# A nanobody against a Helicobacter copper resistance protein

The target was a copper resistance protein from *Helicobacter marmotae*, or possibly one domain of it. Its site combined a loop rich in methionine and proline, a nearby histidine-glycine turn and the adjoining strands. All structures and effects here were computed, with each mutant judged by its predicted interface and not by experiment.

Target sequence: MCMAFSLSYGFEKVITNKDDFEITLSSPKNFTSGHNSFEVSIKKDHALIKAEGLKVSFIMPEMPGMPKMTENAQLEAKDTKFLGQVSLPHGGTWQIRISFMYQGGEQRARSSIDF

Starting nanobody: EVQLVESGGGLVQPGGSLRLSCAASGRTSGIIYQAWFRQAPGQEREFVAGIYVAGGITLYADSVRGRFTNSRDNSKNTLYLQMNSLRAEDTAVYYCAAVALLKPGKNDEKYPQIYWGQGTLVTVSS

Computed backbone of the complex, before any changes:
């Protein structure tokens, strides 16, 4: 009996920054408090590119009664994609800050995740 | 723009209860966090309770933990504060606050904005 392929992702976010880089963040599971895994890929002109110095940070902005929090993801390059790991102490809306270098220029993108 | 209107304040005996409401209107879809603060005469405004819209995680100042319950009806964009076992030291003007992430552009950028209500007076007196 063949195993049927099924949808096995929790989320996929596609972000286009001001320089038309297309950044895709995805995970097979929705995020929870604690440890989370995700994948990043980047396209320019519809082609996957290899970015240098990729950083992904999860930020809870300062709020009344709550100080700002920043959790930096651990990233491992794998071919043209990056595998990321991050531990988040609680749910809420986390801002996502992405930066990388491409051909000597810095690129940035922003997103958010709710859980 | 987000507008916040508190209600439910009043005069109550020690040991009594009150329920405060904070109705949000305007561009409410971006609200990610709401909180209650209070300010007694001659005192600085102090944090009472907070709640994240996503996940519903609540936070309390030590002085109110176990006596106050912060909750939110997300469908009505209304924040509540159930205050039980009230004490004279709870006398204050209670303010609602909201933090919204507003998305002004195409690239999923969002900026936090903080909004405050006008306050509602709670007096705990025998």
């Amino acid at each position: 009996m063949c195993m049927a392929f099924s949808l096995s992702y929790g989320f996929e976010k596609v972000i286009t920054n001001k320089d038309d880089f297309e950044i895709t963040l995805s995970s097979p599971k929705n995020f929870t408090s604690g440890h989370n895994s995700f994948e990043v890929s980047i396209k320019k002109d519809h082609a996957l590119i290899k970015a240098e110095g990729l950083k992904v940070s999860f930020i809870m902005p300062e709020m009344p009664g709550m100080p700002k929090m920043t959790e930096n993801a651990q990233l491992e390059a794998k071919d043209t994609k990056f595998l990321g790991q991050v531990s988040l102490p609680h749910g809420g809306t986390w801002q996502i800050r992405i930066s990388f270098m491409y051909q000597g220029g810095e690129q940035r993108a922003r997103s958010s995740i709710d859980f | 723009e987000v507008q916040l209107v508190e209600s439910g304040g009043g005069l109550v005996q020690p040991g009594g209860s009150l329920r405060l409401s904070c109705a949000a209107s305007g561009r409410t879809s971006g609200i990610i966090y709401q909180a209650w603060f209070r300010q007694a005469p001659g005192q600085e405004r102090e944090f009472v309770a907070g709640i994240y819209v996503a996940g519903g995680i609540t936070l309390y100042a030590d002085s109110v933990r176990g006596r106050f319950t912060n909750s939110r009806d997300n469908s009505k964009n209304t924040l509540y504060l159930q205050m039980n076992s009230l004490r004279a030291e709870d006398t204050a003007v209670y303010y609602c606050a909201a933090v919204a992430l507003l998305k002004p552009g195409k690239n999923d950028e969002k900026y936090p904005q903080i909004y405050w209500g006008q306050g509602t007076l709670v007096t705990v007196s025998s």

Residues are numbered sequentially along each chain, without an antibody scheme. Each mutant was made from the running best, initially the starting nanobody, and compared with it.

## The CDR3 edge and the CDR2 face

D108Y replaced a CDR3 aspartate that only grazed the target's Ser111 and Ser112. The mutation was expected to hurt. The model could no longer place the nanobody reliably, which such slight contacts did not explain.

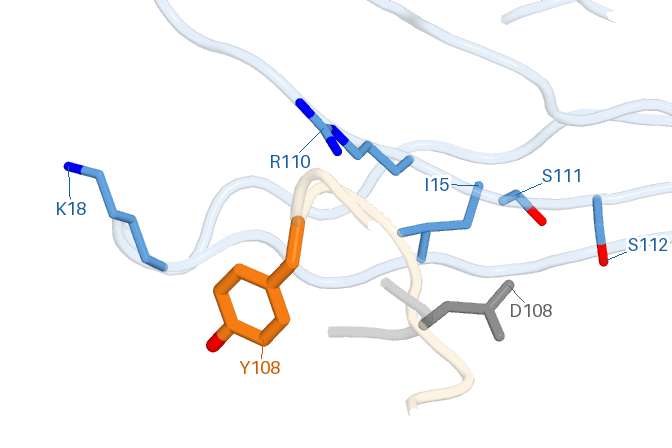
D108Y near target Arg110, Ser111 and Ser112, with the old side chain gray, the new one orange and target residues blue. The close-ups each come from a single predicted structure, whose polar contacts are dashed; the text counts only contacts that most of the models share.

Y52Q changed a CDR2 tyrosine that lay against the target's Met60, Met63, Met66, His90 and Gly92. The predicted effect was negative, and no dependable pose emerged. A polar amide was probably a poor partner for this methionine-lined patch.

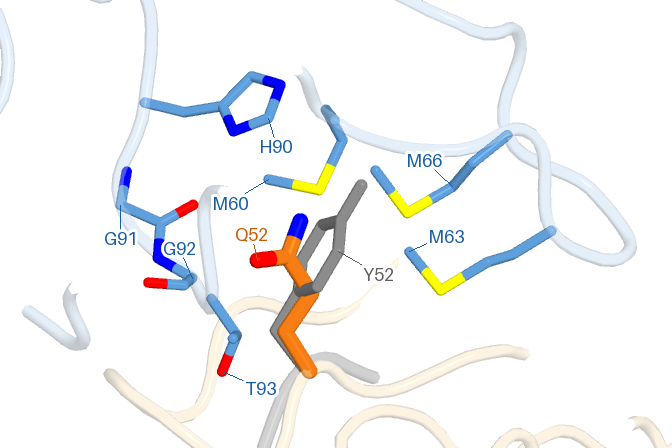
Y52Q among target Met60, Met63, Met66 and His90.

A54S added a hydroxyl to a CDR2 alanine resting on the target's Gly92. This mutant was expected to be a weaker binder. Its placement was uncertain, perhaps because the hydroxyl had to shed water without finding a partner.

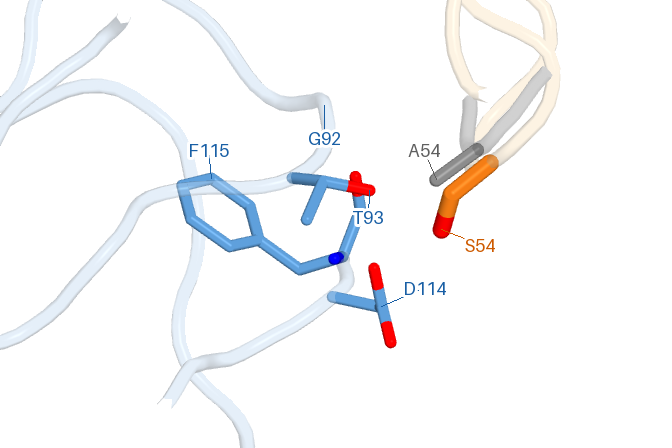
A54S near target Gly92, Thr93, Asp114 and Phe115.

In CDR3, E109I removed a glutamate that leaned on the target's Arg110. It was expected to hurt, and the docking became unreliable. Losing a negative charge beside the arginine was a plausible cause.

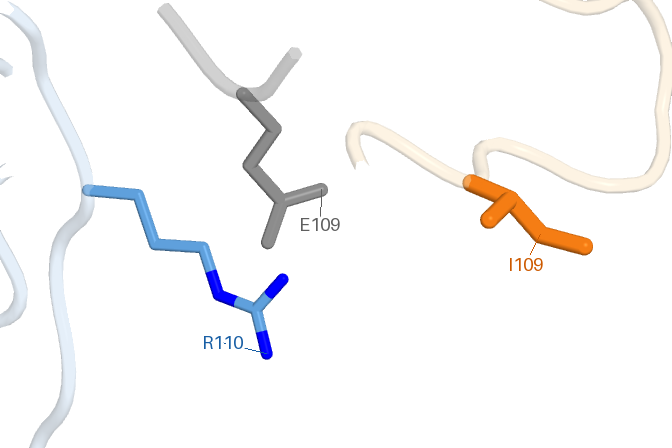
E109I beside target Arg110.

A54I put a branched hydrocarbon in place of the alanine on target Gly92. Predicted binding was essentially unchanged. The isoleucine only brushed the target's Phe115, apparently burying little useful surface.

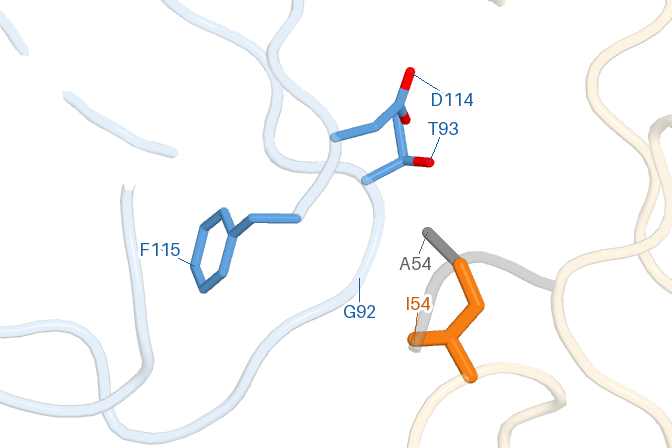
A54I near target Gly92 and Phe115.

K110M replaced a CDR3 lysine whose backbone hydrogen-bonded to the target's Gln95. The mutant was expected to be a stronger binder and became the running best. Met110 lay against that glutamine, the binder's Asp108 gained a backbone hydrogen bond with target Arg110, and its Tyr52 lost contact with target Met66. Removing a positive charge near the target's arginine-bearing strands may have let CDR3 settle.

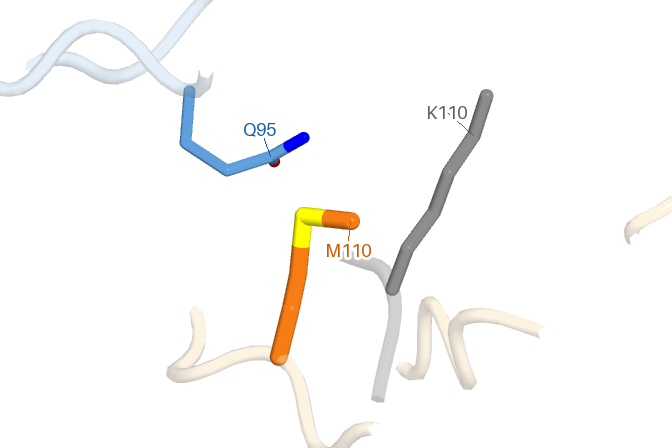
K110M beside target Gln95.

## Around the turn and the methionine loop

G55S gave a side chain to a CDR2 glycine that just reached the target's Phe115. The predicted effect was strongly negative, with no convincing complex. So light a contact could hardly account for that, and the loop may have needed a backbone conformation that favors glycine.

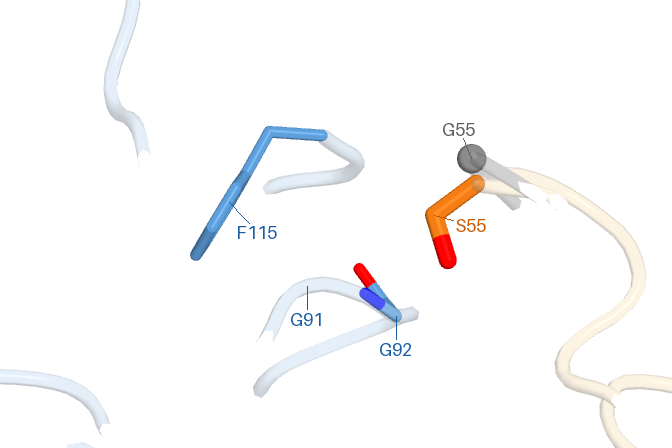
G55S near target Gly91, Gly92 and Phe115.

Y33F removed the hydroxyl from a CDR1 tyrosine that contacted the target's Met63, Pro64 and Met66 and hydrogen-bonded to the Pro64 backbone. This mutant was expected to be a much weaker binder, and the model found no trustworthy pose. Since the ring remained, the hydrogen bond was probably what fixed the target loop in place.

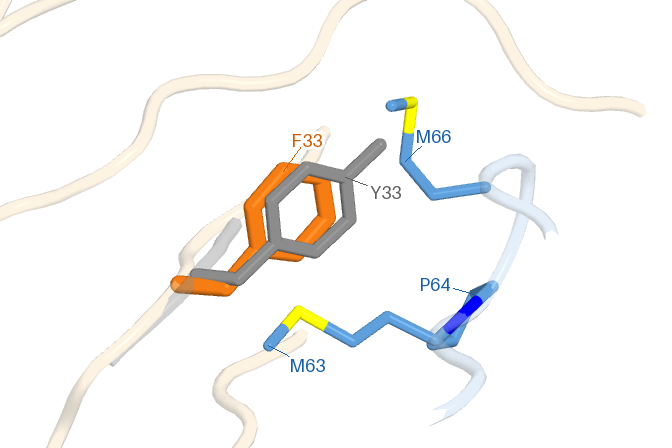
Y33F against target Met63, Pro64 and Met66.

N107S shortened a CDR3 asparagine that skimmed the target's Arg108. It was expected neither to help nor to hurt. The serine made no lasting contact and the binder's Met110 came off target Gln95, suggesting that neither contact mattered much.

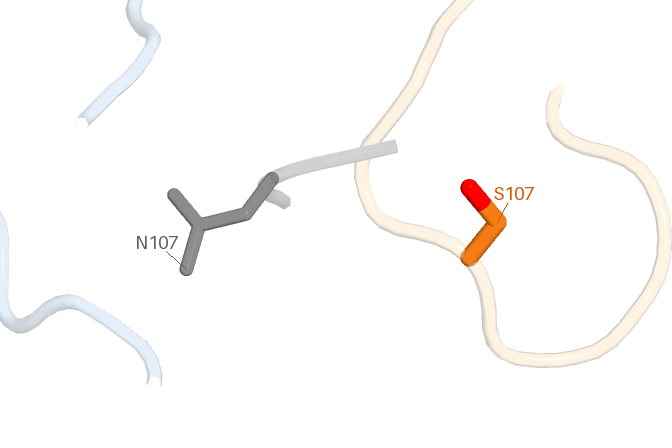
N107S, with no target residue close enough to be drawn.

I57F replaced a CDR2 isoleucine at the fringe of the target's His90 and Gly91. The mutation was expected to help, and it joined K110M in the running best. Phe57 settled against the histidine, although the binder's Tyr33 lost contact with target Met66. A flat ring likely covered the imidazole better than a branched chain had.

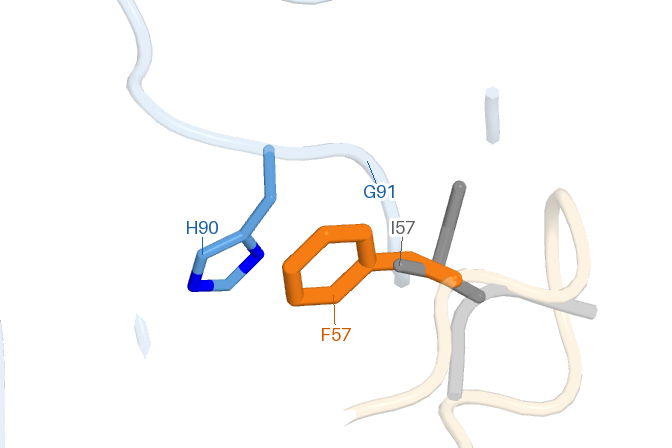
I57F beside target His90 and Gly91.

## Along the target's C-terminal strand

D108Y was tried again, now that the aspartate had a backbone hydrogen bond with the target's Arg110. This time the predicted effect was neutral. Tyr108 scarcely reached that arginine, but the binder's Glu109 came against it and Tyr33 regained target Met66, possibly offsetting the lost bond.

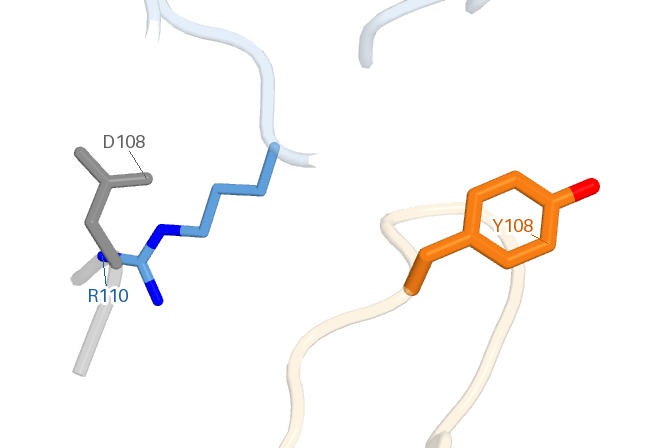
D108Y beside target Arg110.

A54W and D108E came together. Ala54 had been touching the target's Gly92 and Asp114, with a hydrogen bond between its backbone and that of Gly92, while Asp108 had its bond to target Arg110. The pair left predicted binding about where it was. Trp54 kept the alanine's contacts and added target Phe115, whereas Glu108 made no persistent contact. Both changes may have been harmless, or a gain may have cancelled a loss.

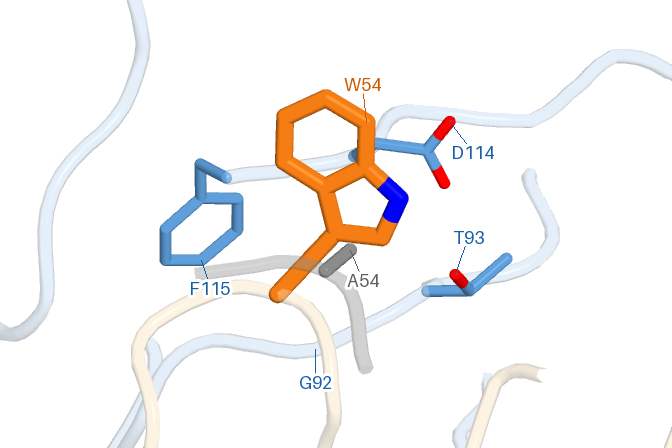
A54W near target Gly92, Asp114 and Phe115.

A54I was then repeated alone, replacing the alanine that held target Gly92 and touched Asp114. In this background it was expected to hurt. Ile54 contacted both residues and target Phe115, and the binder's Tyr33 regained target Met66, but the backbone hydrogen bond disappeared. Branching close to the main chain may have disturbed a bond that tryptophan preserved and that had not been evident when isoleucine was first tried.

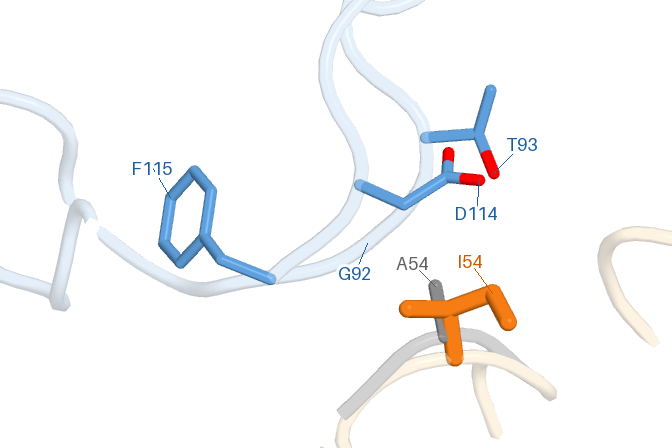
A54I against target Gly92, Asp114 and Phe115.

## The methionine patch and its rim

Y52L was paired with G105S. Tyr52 had been touching the target's Met60, Met63, His90 and Gly92, and Gly105 in CDR3 had no stable contact. The predicted effect was positive, and both mutations entered the running best. Leu52 exchanged target Met63 for Met66 and kept the rest, the binder's Tyr33 also recovered Met66, and Ser105 stayed clear of the target. Leucine plausibly suited the methionines where polar glutamine had not, but neither mutation was tested alone, so the credit could not be assigned.

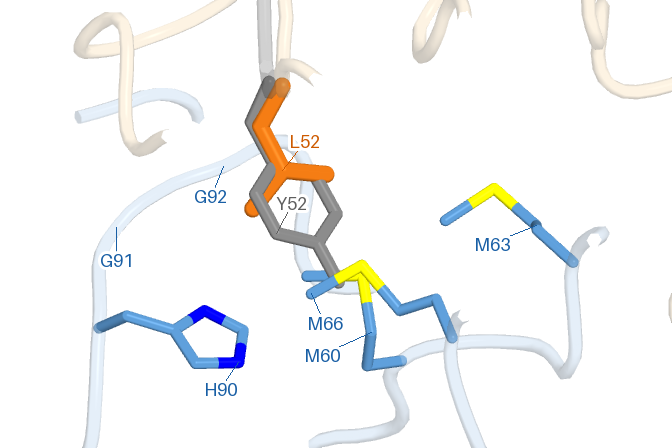
Y52L among target Met60, Met63, Met66 and His90.

P112V replaced a CDR3 proline lying loosely beside the target's Glu62. No real change in binding was predicted. The valine rested on target Pro61, a peripheral contact that seemed to add little.

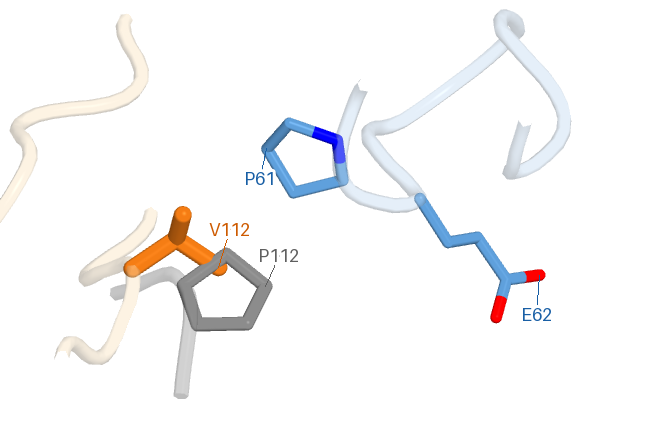
P112V near target Pro61 and Glu62.

D108Y returned with the aspartate now only in glancing contact with target Arg110. The mutant was expected to bind about as well as the running best. Tyr108 lay against the arginine, ordinarily a favorable pairing, but this position appeared to be marginal and dependent on its background.

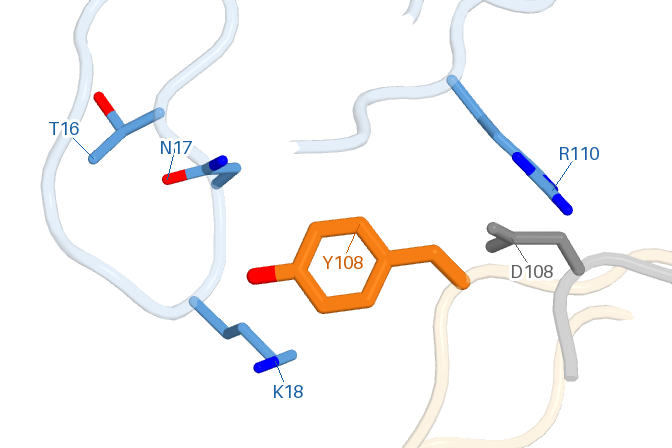
D108Y near target Lys18 and Arg110.

Y33N and F57E replaced two aromatic residues at once. Tyr33 had covered the target's Met63, Pro64 and Met66 and bonded to the Pro64 backbone, and Phe57 had lain on target Met66 and His90. The combination was expected to hurt badly, and it gave no credible pose. Asparagine was probably too short to stand in for tyrosine, and glutamate brought charge to a largely nonpolar surface, though their effects could not be separated.

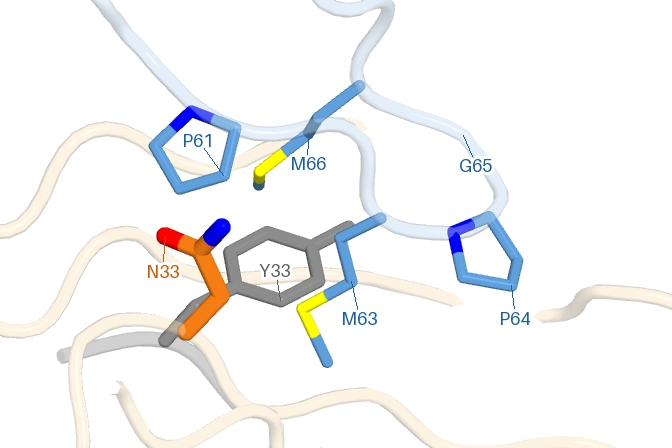
Y33N beside target Met63, Pro64 and Met66.

## The complex and what the target wants

The best design overall carried Y52L, I57F, G105S and K110M. It was expected to be a much stronger binder than the starting nanobody, and its interface was modelled with confidence.

Final nanobody: EVQLVESGGGLVQPGGSLRLSCAASGRTSGIIYQAWFRQAPGQEREFVAGILVAGGFTLYADSVRGRFTNSRDNSKNTLYLQMNSLRAEDTAVYYCAAVALLKPSKNDEMYPQIYWGQGTLVTVSS

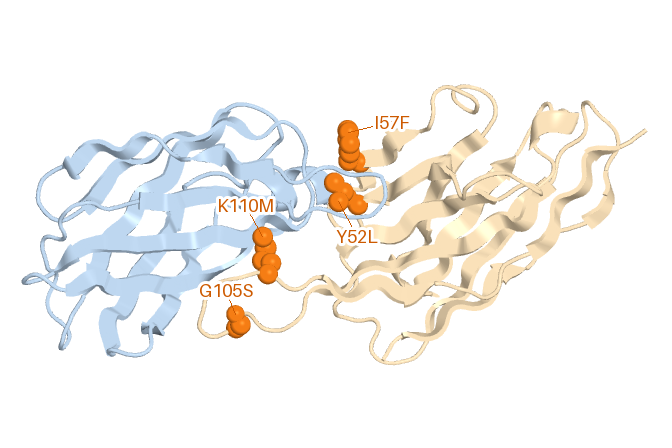
The final complex, with the target pale blue, the binder pale orange and the side chains changed from the start as orange spheres.

The predictions favored a hydrophobic cradle for the target loop from Met60 to Met66, secured by a hydrogen bond to the Pro64 backbone. The binder's Tyr33 supplied that bond and seemed to need its hydroxyl. Ile32, Phe37, Phe47, Leu59, Val99 and Ile114 completed the cradle, although none was varied.

In CDR2, the predictions favored a hydrophobic residue at 52, with leucine in the best design, and an aromatic ring at 57 against target His90. They also favored glycine at 55 and a residue at 54, such as alanine, that preserved the backbone bond to target Gly92.

In CDR3, methionine was preferred to lysine at 110, although in the final model it was the binder's Leu101 that lay on target Gln95. Glu109 appeared worth keeping, while the changes tried at 107, 108 and 112 brought no predicted gain. The changes to avoid were polar or charged substitutions on the CDR2 face, a side chain at 55 and any loss of the Tyr33 hydroxyl.